Scientist: The target is an archease domain-containing protein from Flavobacteriaceae, and the binder is a nanobody.

Target sequence: MNVVQESRENGKKTTARARNRKRRGLYYGNPQKVYVKALPHTADVETKVYALTYKELFENNLRAMNNILKEGCGDAADHFDCLMRLDISSADPTNLLVDFLSEVLSLSYVQKALFCNIYFSELSNNRIEAQLYGKWIDGFDEEIKGVTYHEAYVKKNDDNIWESHIIFDI

Starting nanobody: QVQLQESGGGLVQAGGSLRLSCAASGSISNFLSSGWYRQAPGKEREFVAAINRSGETDYADSVKGRFTISRDNAKNTVYLQMNSLKPEDTAVYYCAVILLIRPVSYYWGQGTQVTVSS

Computed backbone of the complex, before any changes:
């Protein structure tokens, strides 16, 4: 695993159904009660990913996300169960990476597959055309609620190595 | 921790060839990718070539067709075959790796000098 992962649990500070309209207590004889319900399993996973090339940065991020979803992805495969096409346009490399991971995540849930292999027919600062190669799975080890833009970046660092930072909402 | 040691540099006439080697202290199968960068005096270190775990390669435009990266997993060594050398190829060449294992990190070798005379 070539990523730095950091999990944190986000304890919900408040209310399940209640709007913040000052429903603040129990009314004696009143049929309505206000319940505060903590959201289950709120956590973030932080990844920092390095690569020697821009294309490898996307491939390494894909590996990192897939390893959260189900351990064991990314080895050379001798066959695939499904093939999906991507065509994504975004404003800059950071948005492109987030949009890419978000789309692959969505496809993984819809197809019940891990897409560990990818071929890029186009990869620029603003555009991806690619084929994803997937293997069907019987379930995920962990579910990702979303790929966030929060603190996301893609850059060449001071050593001229590609570097990215992505936070996953678990 | 990985230690990388480059070798095979030296002085060569323009049009000549050199083969650089990068020996790794750990198992090279733990690398997501391996590659070469170079740095000429007064310039930033620049990408030259990379090879990933599946053997797919990538090259800087300035070296395509002249340089070939390869690896030998049994010897834990990455190679850069440099043909049709030009004076502009004069630089210190550094081996670089991206590790598969945690914690995620990248490492450089100590560099080997390549000097191409006209």
């Amino acid at each position: 695993m070539n990523v730095v992962q950091e999990s944190r649990e986000n304890g919900k500070k408040t209310t399940a159904r209640a709007r913040n309209r000052k429903r603040r207590g129990l009314y004696y004889g009143n049929p309505q009660k206000v319940y505060v319900k903590a959201l289950p399993h709120t956590a973030d996973v932080e990844t920092k990913v390095y690569a020697l090339t821009y294309k490898e940065l996307f491939e390494n991020n894909l590996r990192a996300m897939n390893n959260i979803l189900k351990e064991g992805c990314g080895d050379a495969a001798d066959h695939f169960d499904c093939l999906m096409r991507l065509d994504i346009s975004s404003a800059d490399p950071t948005n492109l990476l987030v949009d890419f991971l978000s789309e692959v995540l969505s496809l993984s849930y819809v197809q019940k597959a891990l897409f560990c292999n990818i071929y890029f027919s186009e990869l620029s600062n603003n555009r991806i055309e690619a084929q994803l190669y997937g293997k069907w799975i019987d379930g995920f080890d962990e579910e990702i609620k979303g790929v966030t833009y929060h603190e996301a970046y893609v850059k060449k660092n001071d050593d001229n190595i590609w570097e990215s930072h992505i936070i996953f909402d678990i | 921790q990985v230690q990388l040691q480059e070798s095979g540099g030296g002085l060569v006439q323009a049009g000549g060839s050199l083969r650089l080697s990068c020996a790794a202290s750990g198992s090279i199968s733990n690398f997501l990718s391996s590659g070469w960068y170079r740095q000429a005096p007064g310039k930033e270190r620049e990408f030259v070539a990379a090879i990933n775990r599946s053997g797919e390669t990538d090259y800087a435009d300035s070296v395509k067709g002249r340089f070939t990266i390869s690896r030998d997993n049994a010897k834990n060594t990455v190679y850069l075959q440099m043909n049709s050398l030009k004076p502009e190829d004069t630089a210190v060449y550094y081996c670089a790796v991206i590790l598969l294992i945690r914690p995620v990190s990248y490492y450089w070798g100590q560099g080997t000098q390549v000097t191409v005379s006209s």

Where do they meet?

Colleague: The target's site spans helix residues E56, N60, R63 and N67, a strand and loop from K48 to T53, and a patch from N157 to I161. Numbering runs sequentially along each chain, not by an antibody scheme. Every structure and outcome here is computed, not measured.

Scientist: Each trial modifies the baseline, the best design so far. Is binding gained or reduced with S54D/E56D/L100F/V104I?

Colleague: Gained, by prediction, so this becomes the baseline. In CDR3, F100 keeps leucine's contact with target R63 and adds N67, while I104 settles against target N60, where valine only grazed K48 and Y50. In CDR2, binder D56 loses glutamate's salt bridge to target K55, and position 54 still has no lasting contact. Binder L32 leaves target N60, and binder R53 escapes the like charge of R63. Larger CDR3 side chains may fill the site better, but no substitution is isolated.

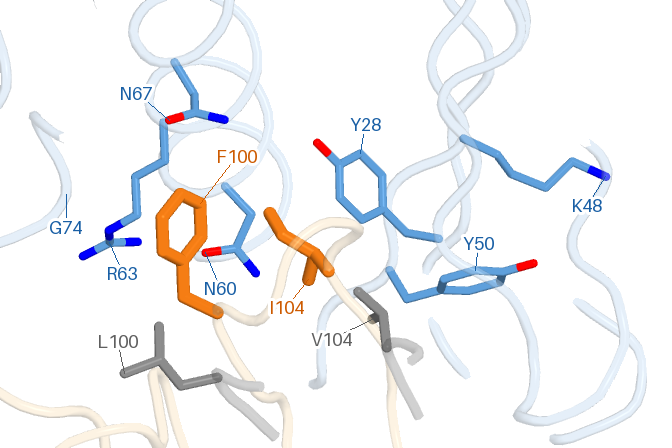
V104I and L100F near target N60, R63 and N67, with old side chains gray, new ones orange and target residues blue. Each close-up shows one of several predicted models, with close polar atoms joined by dashes; some don't hold up in repeat predictions, and the text doesn't count them.

Scientist: Is the L32I/S33A variant a stronger binder than the baseline, or a weaker one?

Colleague: A weaker one, as modelled, so it is dropped. In CDR1, position 32 moves from target R63 to N60. Position 33 trades its hydrogen bond to target E56 for contact with L52. Losing the serine hydroxyl is a plausible cost, though either substitution could be responsible.

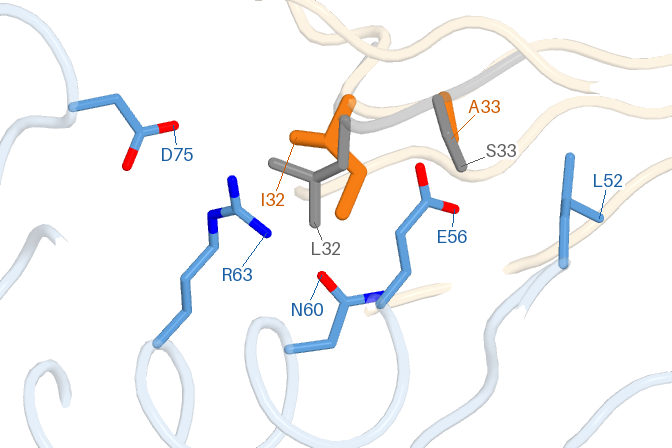
L32I and S33A beside target L52, E56, N60 and R63.

Scientist: Does R102G help or hurt?

Colleague: It helps predicted binding and joins the baseline. This CDR3 arginine formed a salt bridge with target E71, whereas glycine merely brushes target N30. Those contacts don't explain the gain, but glycine's flexibility may let the loop settle better. In the shifted pose, binder I104 meets target V49 and N60, and binder D56 pairs with target K55.

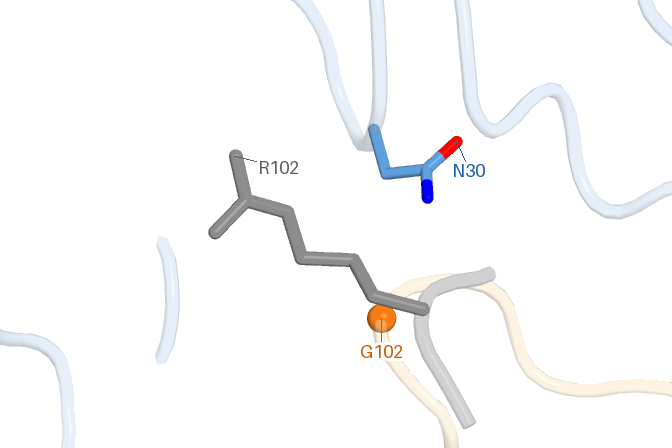
R102G near target N30, with the old binder laid onto the new pose.

Scientist: Is binding gained or reduced with S34E/D56F/F100P/I104K?

Colleague: Greatly reduced, the prediction says, and the baseline stays. F56 loses the salt bridge to target K55, and K104 gives up target V49 and N60. P100 exchanges packing against target N67 for a backbone hydrogen bond with N30, while position 34 still skims target L52. The shifted pose adds contacts through binder Y37 and S105, apparently too little to compensate.

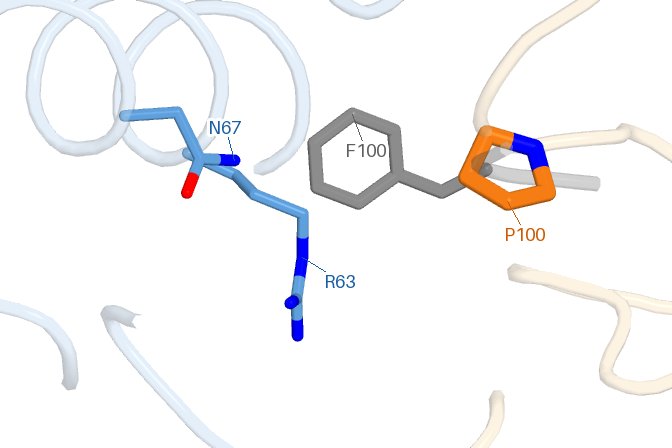
F100P with target R63 and N67.

Scientist: Does S33N/S34T/A50P/F100P make a stronger binder or a weaker one?

Colleague: A far weaker one, by prediction, and it is discarded. The old residues bonded to target E56 and lay against L52 and N67, but the variant has no reliable placement. Prolines restrict the backbone and might distort CDR2 or CDR3, though the blame can't be divided.

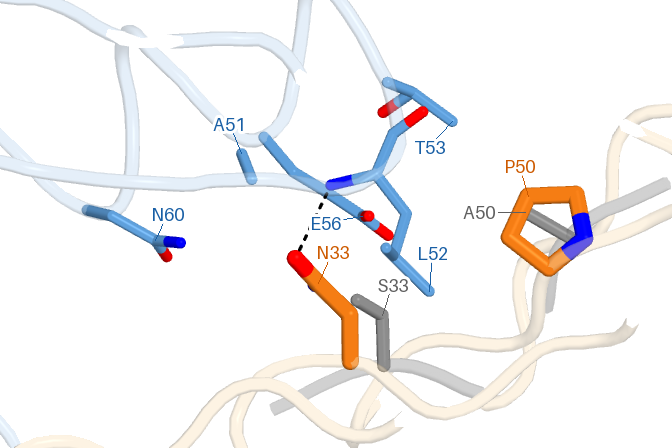
S33N and A50P near target L52, T53 and E56.

Scientist: Does G35P/D56P/G102P/Y107I help or hurt?

Colleague: It hurts badly in the model, so none of it is kept. Binder D56 had its salt bridge, G35 and G102 made glancing contacts, and Y107 had no stable partner. Now no dependable complex emerges. Replacing flexible glycines with prolines may demand backbone shapes this nanobody can't accommodate.

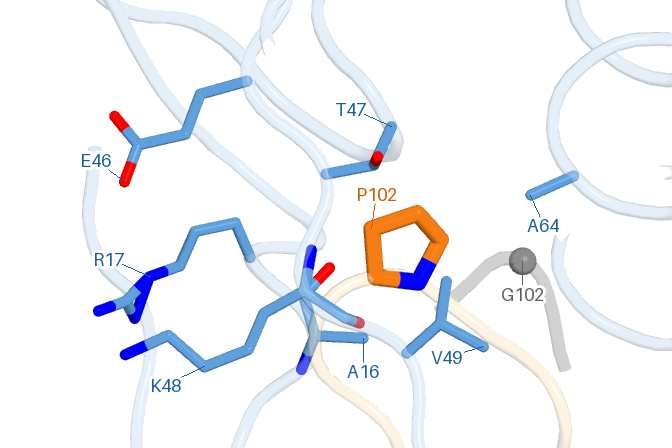
G102P laid onto the earlier pose, near target E46, T47, K48 and V49.

Scientist: Is binding gained or reduced with N52S?

Colleague: Neither; predicted binding is about unchanged, and the baseline stays. This CDR2 asparagine only grazed target E56 and E59. Serine lets go of both as the pose shifts, suggesting they contributed little.

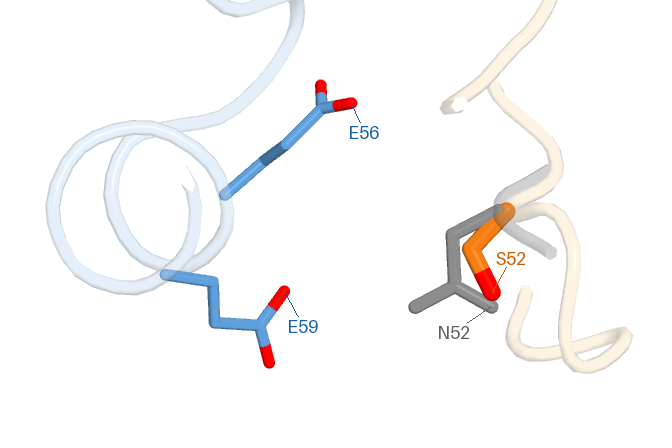
N52S with target E56 and E59.

Scientist: Which better describes S33R, stronger or weaker?

Colleague: Far weaker, as computed, so serine stays. It hydrogen-bonded to target E56, and with arginine the nanobody can't be placed reliably. A positive charge looks attractive beside glutamate, but there is probably too little room for so long a side chain.

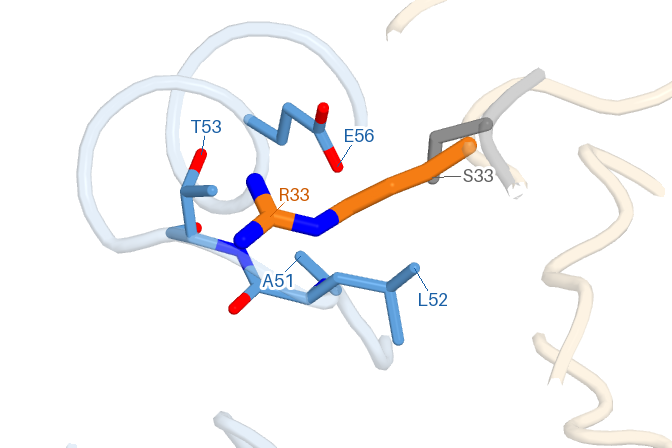
S33R laid onto the earlier pose, near target L52, T53 and E56.

Scientist: Does S34E alone help or hurt?

Colleague: It hurts modelled binding and is set aside. Either side chain at this CDR1 position only skims target L52. However, the pose moves: binder I104 loses target N60, while binder Y37 bonds to the L52 backbone and binder S105 meets target Y50. The harm therefore seems indirect.

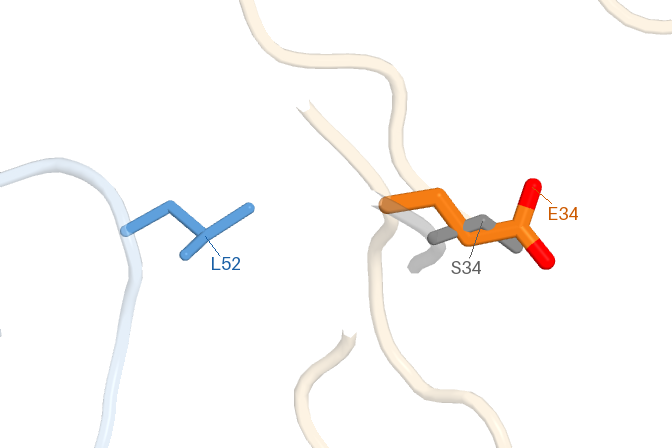
S34E beside target L52.

Scientist: Is binding gained or reduced with F100Q/I104V?

Colleague: Reduced, in the prediction, so neither is kept. Q100 loses phenylalanine's packing against target N67 and just brushes R63, while the shorter V104 no longer holds target V49 and N60. The shifted pose also brings binder D56 near the like charge of target E59. Bulk at these CDR3 positions appears useful.

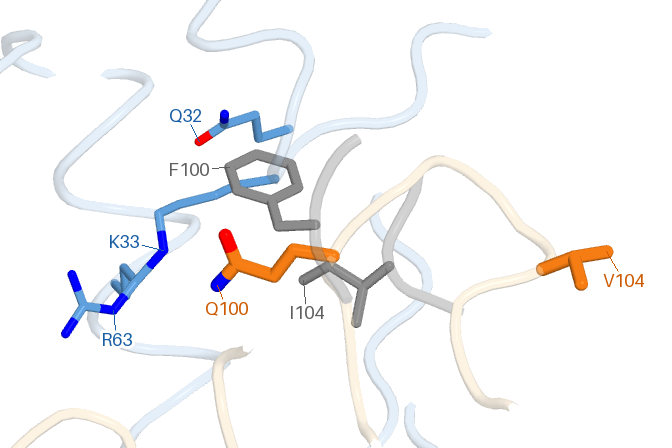
I104V and F100Q with target Q32, K33 and R63, the old binder laid onto the new pose.

Scientist: Is L32Y a stronger binder or a weaker one?

Colleague: A much weaker one, by prediction, so leucine stays. Leucine rested on target R63. Tyrosine reaches target E56, N60 and R63 and hydrogen-bonds to E59, but the pose shifts and binder F100 loses target N67. Extra local contacts may come at the expense of the overall fit.

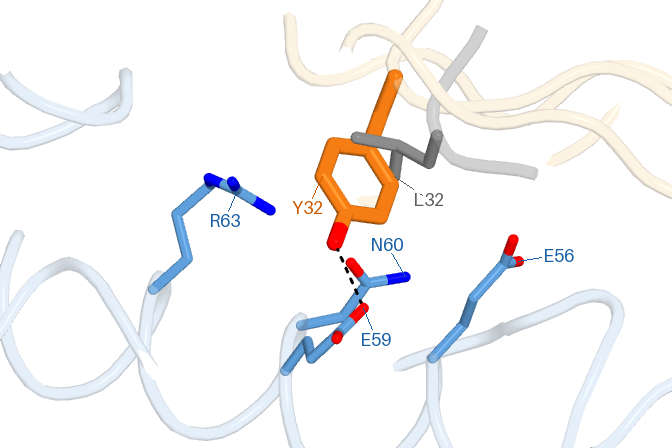
L32Y with target E56, E59, N60 and R63.

Scientist: Does N52S/F100Y help or hurt?

Colleague: Neither, as modelled, and the baseline holds. S52 again loses its faint contacts. In a shifted pose, Y100 lies against target R63 and hydrogen-bonds to N67, which phenylalanine rested on. Either aromatic ring seems acceptable here.

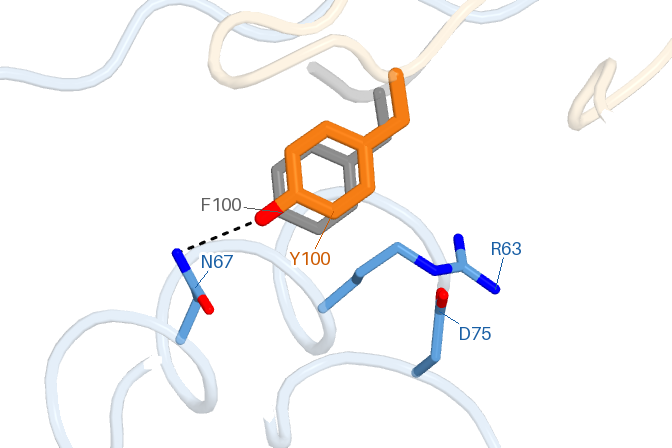
F100Y near target R63, N67 and D75.

Scientist: Is binding gained or reduced with S34R?

Colleague: Predicted binding is reduced, so serine remains. Arginine still only grazes target L52, and the contacts rearrange as with glutamate, including binder I104 leaving target N60. Opposite charges giving the same result suggests that size is the problem.

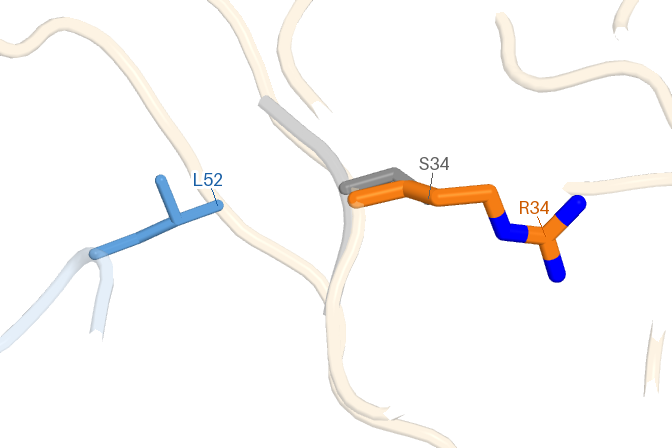
S34R beside target L52.

Scientist: Which describes S34R/N52S/D58S/F100Y, stronger or weaker?

Colleague: Weaker in the model, and it isn't adopted. Positions 34 and 52 keep only faint contacts, and CDR2's S58 loses most of aspartate's contact with target T53. Y100 hydrogen-bonds to target N67, but binder I104 again leaves target N60. This resembles S34R alone, which may account for the loss.

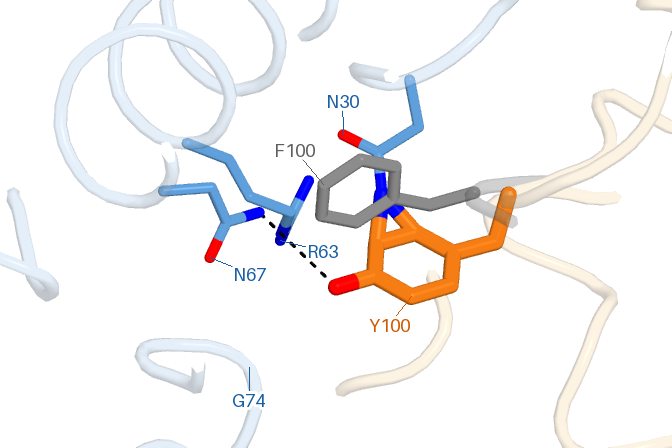
F100Y with target N30, R63, N67 and G74.

Scientist: Does S34M/N52S/I104L/S105Y help or hurt?

Colleague: It hurts, by prediction, and the baseline stands. As the pose shifts, L104 keeps target V49 and N60, adding Y28 and a backbone hydrogen bond with G29. Y105 meets target P31, where serine brushed Y50, and binder A96 reaches target L52. Positions 34 and 52 stay marginal. These contacts don't explain the loss, though position 34 is again enlarged.

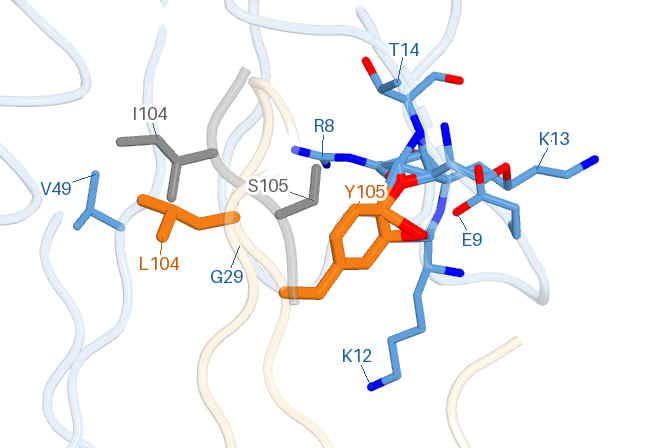
I104L and S105Y with target residues including G29 and V49.

Scientist: Is binding gained or reduced with G35M?

Colleague: Sharply reduced, as computed, so glycine stays. It sat at the end of CDR1, just within reach of target L52, and methionine leaves no trustworthy pose. There may be no room for a side chain here, which would also fit the trial containing G35P.

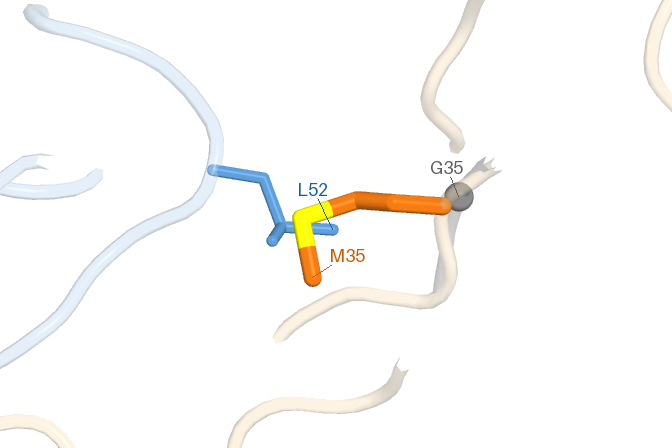
G35M laid onto the earlier pose, beside target L52.

Scientist: Is L99T/I101T a stronger binder or a weaker one?

Colleague: A stronger one, by prediction, and it becomes the baseline. Neither CDR3 position holds a steady contact before or after, so direct contacts don't explain it. The pose shifts, and the smaller, more polar threonines may help the loop present F100 between them.

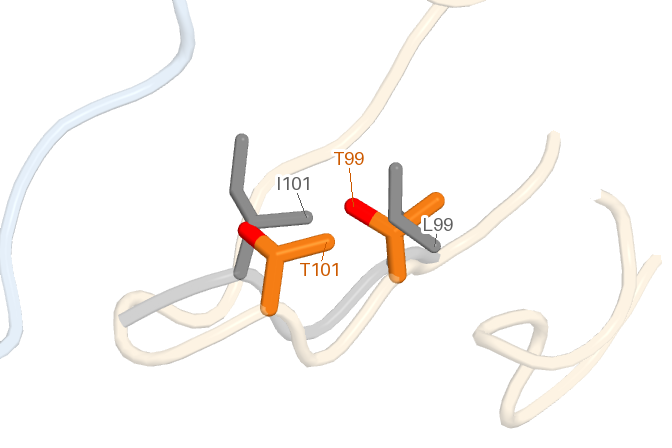
L99T and I101T, with no target residue close enough to be drawn.

Scientist: Which design is best overall?

Colleague: That one, carrying S54D/E56D/L99T/L100F/I101T/R102G/V104I. It is predicted to bind far better than the start, with a confidently modelled interface.

Final nanobody: QVQLQESGGGLVQAGGSLRLSCAASGSISNFLSSGWYRQAPGKEREFVAAINRDGDTDYADSVKGRFTISRDNAKNTVYLQMNSLKPEDTAVYYCAVITFTGPISYYWGQGTQVTVSS

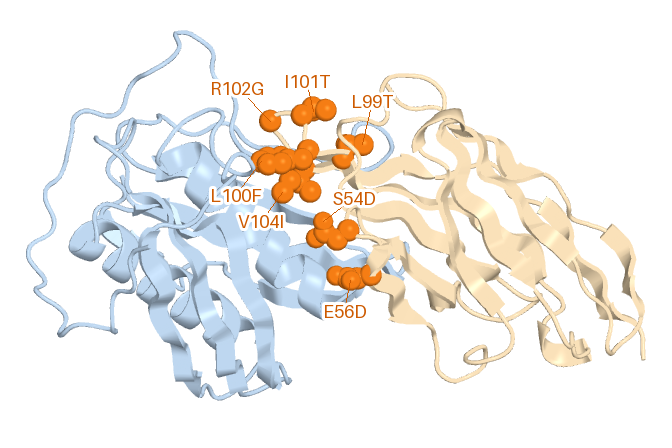
The final complex, with the target pale blue, the binder pale orange and side chains that differ from the start as orange spheres.

Scientist: What does this target want from a binder?

Colleague: The predictions favor an aromatic ring at binder position 100, against target R63, N67, G74 and D75, and isoleucine at 104, against V49 and N60. Around them, they favor threonines at 99 and 101, tested only together, and glycine at 102. In CDR1, they prefer L32 against target R63 and a small hydrogen-bonding S33 for target E56.

Much of the remaining interface is never varied. Binder I98 covers target Y50 to L52, the aromatic Y37, Y106 and W108 engage the target's N157 to I161 patch, and binder F47 meets target T53.

The predictions disfavor bulky replacements at binder positions 32 to 35, and every proline-containing combination tried. Added contacts alone are a poor guide, especially when they draw F100 or I104 away from the target's helix.